Researcher: What surface of the target does this nanobody cover? The target is a carboxypeptidase regulatory-like domain-containing protein from Actinomycetes.

Target: MDEQMRGRVVDGAGRGVADATVMVLRAPGPVPDIAAVSDADGRFVFDSLPAGTYRLRAVGPDGRQGEADVTVPGSGEYQEGVIIRLSGPSAHY

Starting nanobody: QVQLVESGGGLVQAGGSLRLSCAASGFKFRIYDSYWYRQAPGKEREWVAAIDYNGEDKEYADSVKGRFTISRDNAKNTVYLQMNSLKPEDTAVYYCYVDTWDTYWGQGTQVTVSA

Predicted complex (target, then binder):
Amino acid sequence: MDEQMRGRVVDGAGRGVADATVMVLRAPGPVPDIAAVSDADGRFVFDSLPAGTYRLRAVGPDGRQGEADVTVPGSGEYQEGVIIRLSGPSAHY
Amino acid sequence: QVQLVESGGGLVQAGGSLRLSCAASGFKFRIYDSYWYRQAPGKEREWVAAIDYNGEDKEYADSVKGRFTISRDNAKNTVYLQMNSLKPEDTAVYYCYVDTWDTYWGQGTQVTVSA
């Protein structure tokens, strides 16, 4: 169960969003108050999380938000990352 | 091996219709959102439409709203773009895009709309 939880933060067009903050809202047990920041391609990683179901929130630099549930499998390999889509297209119509 | 293969492009007169297909293989297509993009000569690739993994949420660029419809059939691992009321400015190579950790693009299918 020493698995990374990886994912991408994306906008409404599926483009990666840099500098989004990703935080854990719910975890299967006590976890430290941890956060990740997405890179230029929208990728983020949490190291070595216990198995179970997590709820994540991402907040982009423009304040748009998204949430996703992800399950970290026990003893199995989790090779597919979670995708967090920030709500709505860009700010102006 | 991951593949996205677009088909259905061609030459059509203004006002006409085309239906594009994108067949996916080699990954768990049904758990990811899918997108259509297009690129006209000399322009940047631009987003056209998005559909969520189960087909319930769809989004469109303003330039195609009311004319284009995105859909998907998860049993066939396929996403579609129905293009109606085509205009010369819709001329472009159309790409299927699926956003995973590795980001997958198709090879593109040419759509040409003559005046």

Modeller: It covers a patch of arginine-rich strands and neighbouring loops. Numbering sequentially along each chain, the binder's CDR3 lies against target R6, G7, R8, R43 and V45, while its CDR1 reaches E80, I83 and R85. Binder Y35, Y37, W47, Y97 and D99 gather around A13 and G14 in a target loop. All the structures and outcomes here are model predictions rather than measurements.

Researcher: What is the expected binding outcome of T100→L in CDR3?

Modeller: Probably much weaker binding. Binder T100 hydrogen-bonds through its backbone to target R8, and with leucine the nanobody has no reliable placement. Leucine could offer the same backbone bond, so its extra bulk may be the difficulty in this version of the loop. The starting sequence remains the working design.

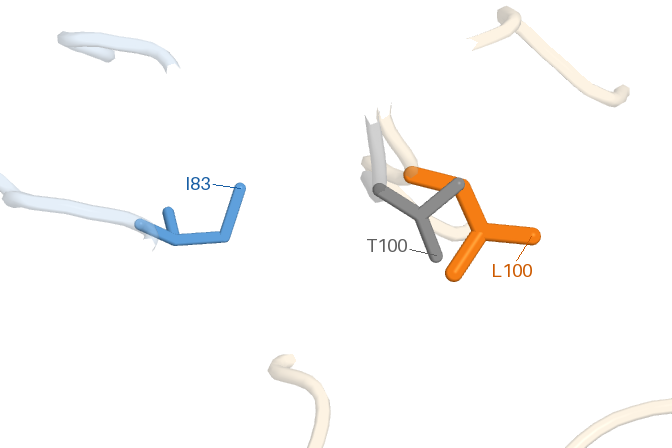
T100→L beside target I83, with the old side chain in gray, the new one in orange and target residues in blue. Here and below, any dashes link polar atoms that lie close in one sampled model; some don't hold up in repeat predictions, and the text doesn't count them.

Researcher: Gain, loss or no change from K28→T in CDR1 together with T100→L?

Modeller: A large predicted loss. Binder K28 originally rests against target E80, but this design has no dependable pose in which to examine either new residue. The threonine does not rescue the leucine.

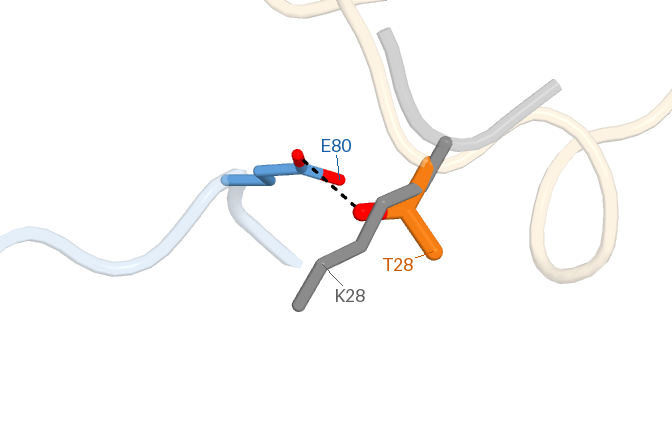
K28→T with target E80.

Researcher: I'm worried that K28→T with R30→S, both in CDR1, might wreck binding. Should I be?

Modeller: Yes, binding is predicted to worsen. The shorter T28 only grazes target E80, and position 30 has no lasting contact as either arginine or serine. Binder D33 also stops leaning on target R85, and binder Y35 loses its hydrogen bond to it. Removing positive charges near a glutamate may unsettle CDR1, but the two mutations cannot be separated here.

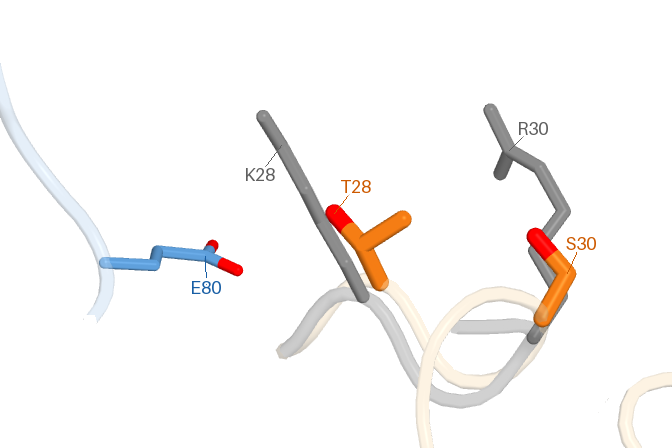
The K28→T and R30→S design near target E80.

Researcher: In which direction does T100→Q push binding?

Modeller: Sharply downward, in the prediction. The pose in which T100 bonds to target R8 gives way to an uncertain one. Glutamine is polar and leucine is not, yet both fare poorly, which suggests that the starting loop has trouble with a longer side chain here.

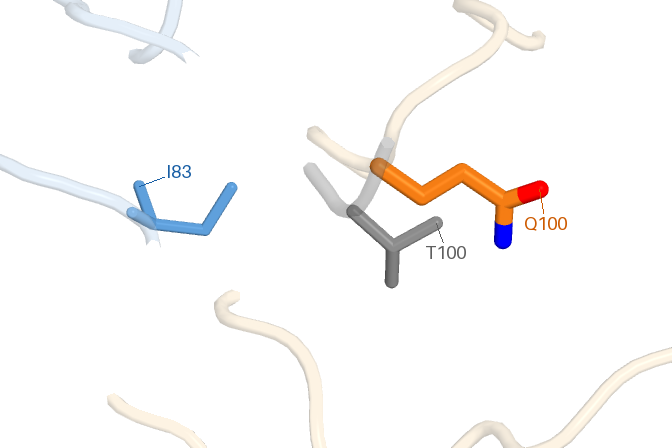
T100→Q beside target I83.

Researcher: Is binding lower or higher after Y97→E, at the base of CDR3?

Modeller: It is computed to be much lower. Binder Y97 lies on target G14 and hydrogen-bonds to its backbone, whereas the glutamate design finds no convincing arrangement. A glycine leaves the backbone exposed for a flat ring to cover, and a small charged group is probably a poor substitute.

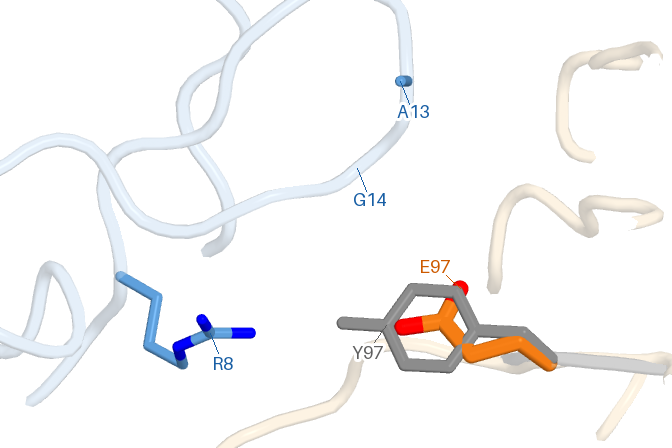
Y97→E laid onto the earlier design's pose, with target R8, A13 and G14.

Researcher: What should I expect from K28→T combined with D99→V in CDR3?

Modeller: Probably much stronger binding. Binder D99 touches only target G14, while valine also nestles against R8 and V10. T28 now hydrogen-bonds to target E80. Binder W101 and D102 gain backbone hydrogen bonds to target R8, and D102 forms a salt bridge with R43, although binder T103 leaves R8. A nonpolar side chain plausibly suits V10 and the hydrocarbon stem of R8 better than a carboxylate does, but this comparison tests the pair together. Both mutations enter the working design.

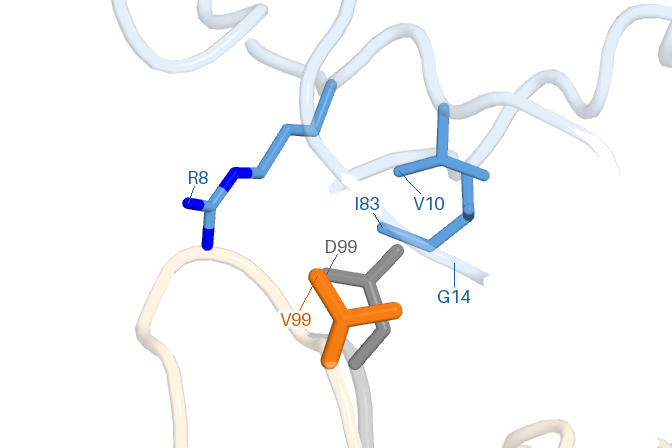
D99→V with target R8, V10, G14 and I83.

Researcher: Gain, loss or no change from Y97→R on that background?

Modeller: A predicted loss. Arginine keeps the hydrogen bond to the backbone of target G14 but gives up the tyrosine's close fit against it. Binder V99 also slips off target V10, and binder Y32 no longer rests on E80. Taken with the glutamate result, this suggests that the ring matters as well as the bond.

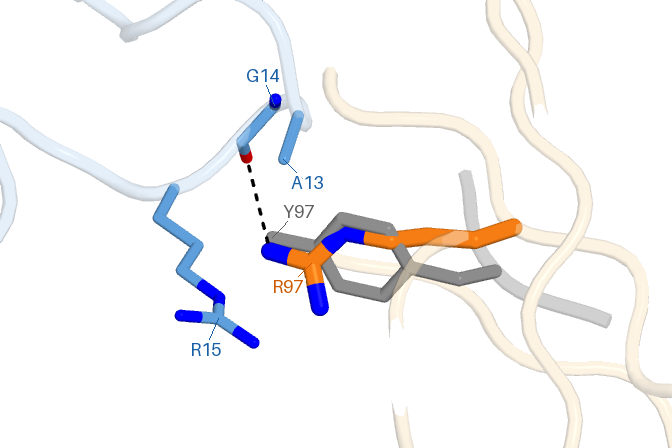
Y97→R with target A13, G14 and R15.

Researcher: Should I worry about Y35→I in CDR1 with W101→Y in CDR3?

Modeller: Yes, binding is expected to fall steeply. Binder Y35 covers target A13 and G14, and isoleucine reaches only A13. Y101 still lies against target R6, G7 and R43, but loses the tryptophan's backbone bond to R8. Binder V99 and D102 also let go of R8, and the D102 salt bridge to R43 breaks. New hydrogen bonds from binder Y97 to R8 and T103 to R43 evidently don't compensate. Both replacements are smaller, and either could be responsible.

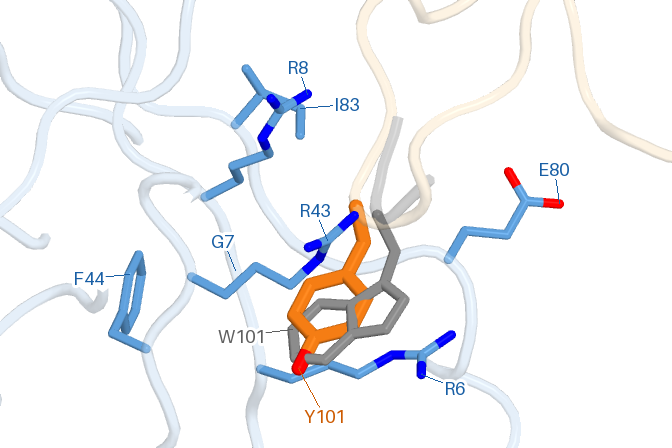
W101→Y with target R6, G7, R8, R43, F44, E80 and I83.

Researcher: Which way does T100→L push binding with T28 and V99 in place?

Modeller: Upward, according to the model. Position 100 trades its backbone bond to target R8 for contact with E80. Binder W101 gains a backbone-to-backbone hydrogen bond with E80, and binder Y32 bonds to the backbone of target G81. The hydrogen bonds from binder T28 and Y32 to E80 disappear, as does the one from the D102 backbone to R8.

This design differs from the earlier K28→T and T100→L pair only by D99→V, so the valine is what makes that combination favorable, perhaps by seating CDR3 differently. L100 joins the working design.

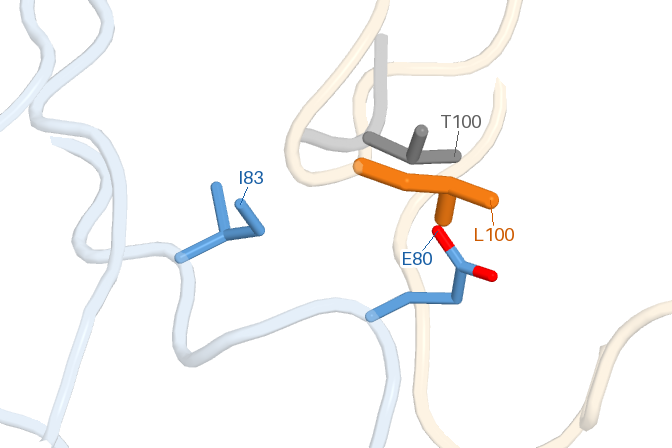
T100→L with target E80 and I83.

Researcher: Is binding lower or higher after D52→N and D57→S in CDR2?

Modeller: Neither; it is predicted to be essentially the same. Position 52 just brushes target R85 before and after. Binder D57 has a salt bridge with R85, which serine reduces to a glancing contact. That bridge seems dispensable, possibly because binder D33 also pairs with R85. The working design keeps both aspartates.

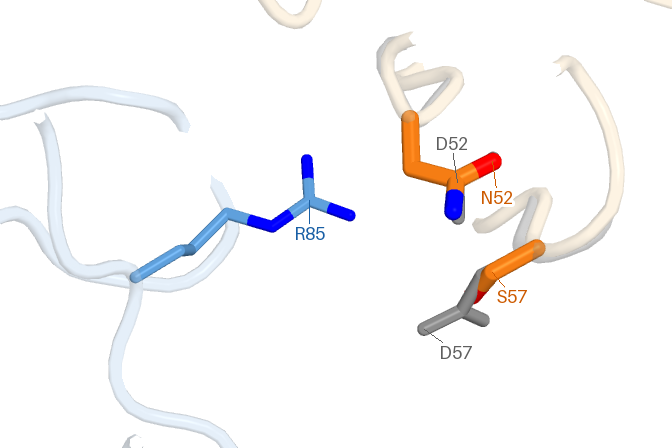
D52→N and D57→S with target R85.

Researcher: What is the likely outcome of W101→Q alone?

Modeller: Probably greatly diminished binding. Binder W101 spreads across target R6, G7, R43 and V45. Glutamine keeps the backbone bonds to R8 and R43 and adds a hydrogen bond to the backbone of R6, but it rests only on R6 and loses the backbone link to E80. The broad indole appears to supply coverage of the glycine and arginine stems that a polar bond cannot replace.

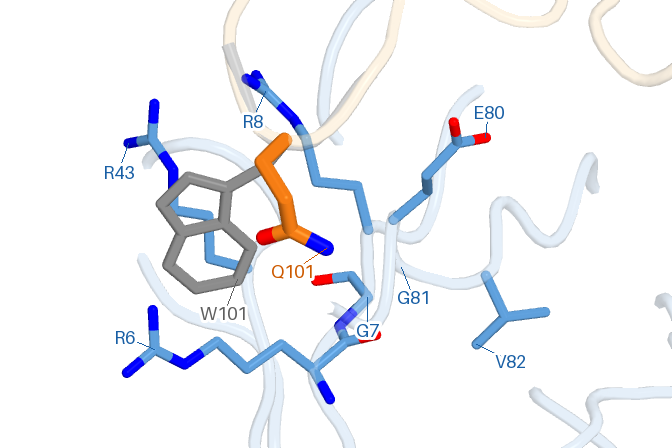
W101→Q with target R6, G7, R8, R43, E80, G81 and V82.

Researcher: Gain, loss or no change from V99→I with L100→V?

Modeller: A loss, as modelled. I99 keeps the contacts with target V10 and G14 and adds R8. V100 still touches target E80 and gains a backbone bond to R8, and binder T103 bonds to R8 too. The contacts don't explain the decline, and neither mutation can be singled out.

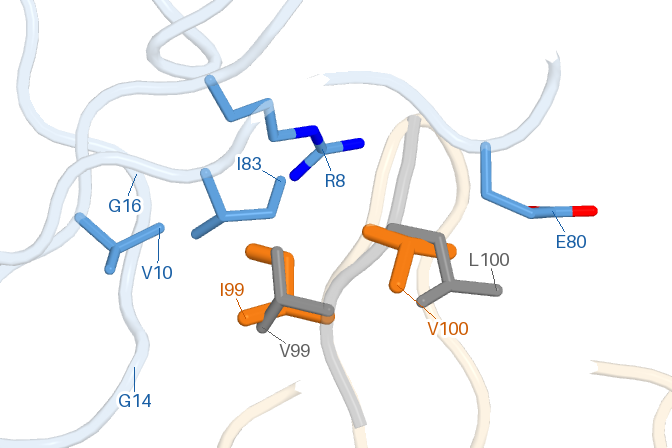
V99→I and L100→V with target R8, V10, G14, G16, E80 and I83.

Researcher: Could L100→I harm binding?

Modeller: Yes, it is predicted to weaken it. Isoleucine leaves target E80 and only skims R8 and I83. Binder W101 loses its backbone link to E80, even though binder T28 picks up hydrogen bonds to that residue. The two isomers are equally large and similarly hydrophobic, so shape is the likely issue: isoleucine branches right next to the backbone.

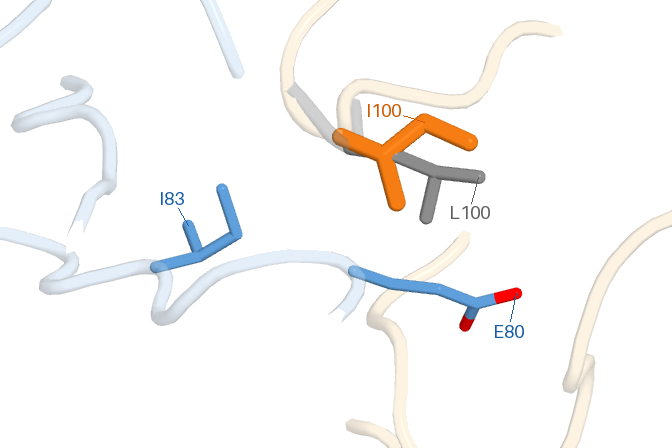
L100→I with target E80 and I83.

Researcher: In which direction do Y35→W and W101→E together push binding?

Modeller: Far downward, in the prediction. W35 keeps the tyrosine's contacts with target A13, G14 and R85, adds V10, and hydrogen-bonds to the backbones of G12 and A13. E101 makes a salt bridge with target R6 and retains the backbone bonds to R8 and R43. However, the tryptophan's broad coverage and its link to E80 are gone, and binder L100 comes off E80 too. Given the glutamine result, I suspect position 101, but W35 is not tested alone.

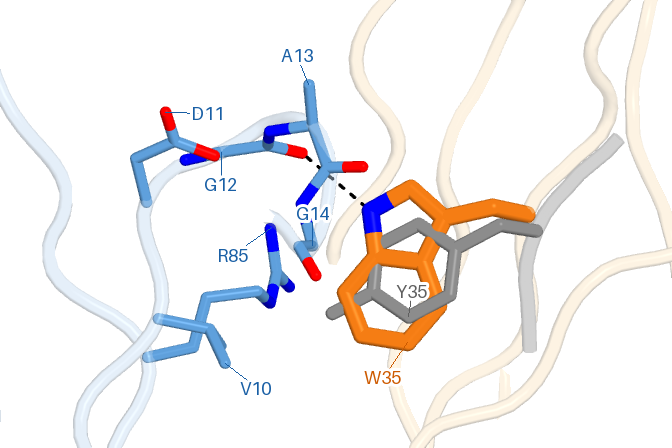
Y35→W with target V10, D11, G12, A13, G14 and R85.

Researcher: Is binding lower or higher after Y35→K?

Modeller: It is expected to be much lower. The tyrosine sits against target A13, G14 and R85, and with lysine the model cannot settle on a pose. A flexible, positive side chain probably covers that small loop poorly and may repel R85.

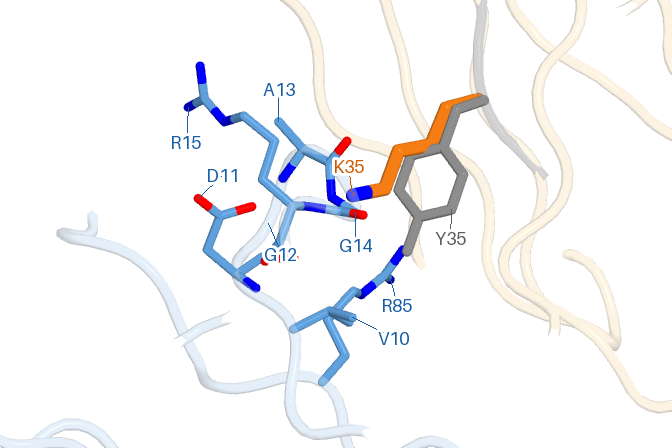
Y35→K laid onto the earlier design's pose, with target V10, D11, G12, A13, G14, R15 and R85.

Researcher: What is the expected outcome of L100→P?

Modeller: Probably much poorer binding. Proline loses the leucine's contact with target E80 and makes only faint contact with R8 and I83. The backbone link from binder W101 to E80 and the bond from binder Y32 to G81 both vanish, while binder T103 gains a hydrogen bond to R8. Proline's ring restricts the backbone and may keep CDR3 from fitting along this loop.

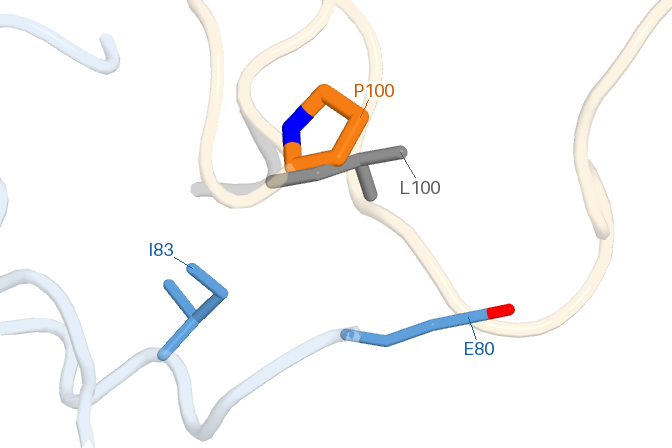
L100→P with target E80 and I83.

Researcher: Which design comes out best overall?

Modeller: The one carrying K28→T, D99→V and T100→L, which is predicted to bind far better than the start and has a confidently modelled interface. Its T28 rests against target E77, binder R30 forms a salt bridge with E77, and binder I31 touches E77 and Y78.

Final nanobody: QVQLVESGGGLVQAGGSLRLSCAASGFTFRIYDSYWYRQAPGKEREWVAAIDYNGEDKEYADSVKGRFTISRDNAKNTVYLQMNSLKPEDTAVYYCYVVLWDTYWGQGTQVTVSA

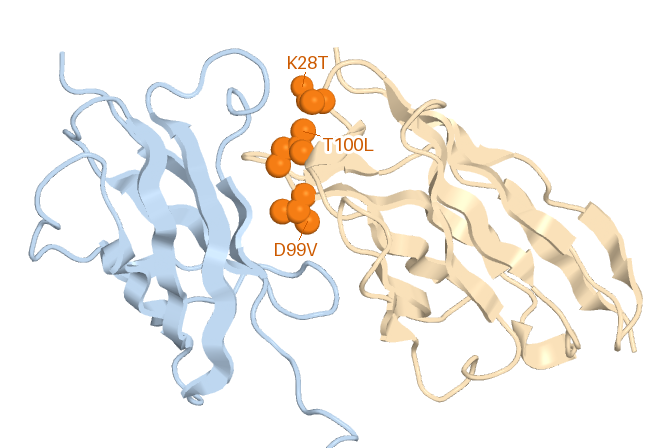
The whole final complex, with the target in pale blue, the binder in pale orange and the side chains that differ from the start as orange spheres.

Researcher: So what does this target want from a binder?

Modeller: The predictions favor broad rings over its glycines and arginine stems: binder W101 across target R6, G7, R43 and V45, and binder Y35 and Y97 on the loop at A13 and G14. They favor a small hydrophobic valine at binder position 99, against target V10 and G14. With that valine present, they prefer leucine at position 100, against target E80. Binder D33 and D102 supply negative charge for target R85 and R43, though neither is mutated here, and the CDR2 aspartates appear optional.

They argue against charged replacements for the two tyrosines, smaller or polar replacements for W101, and isoleucine or proline at position 100. An added hydrogen bond or salt bridge does not seem to make up for lost aromatic coverage on this surface.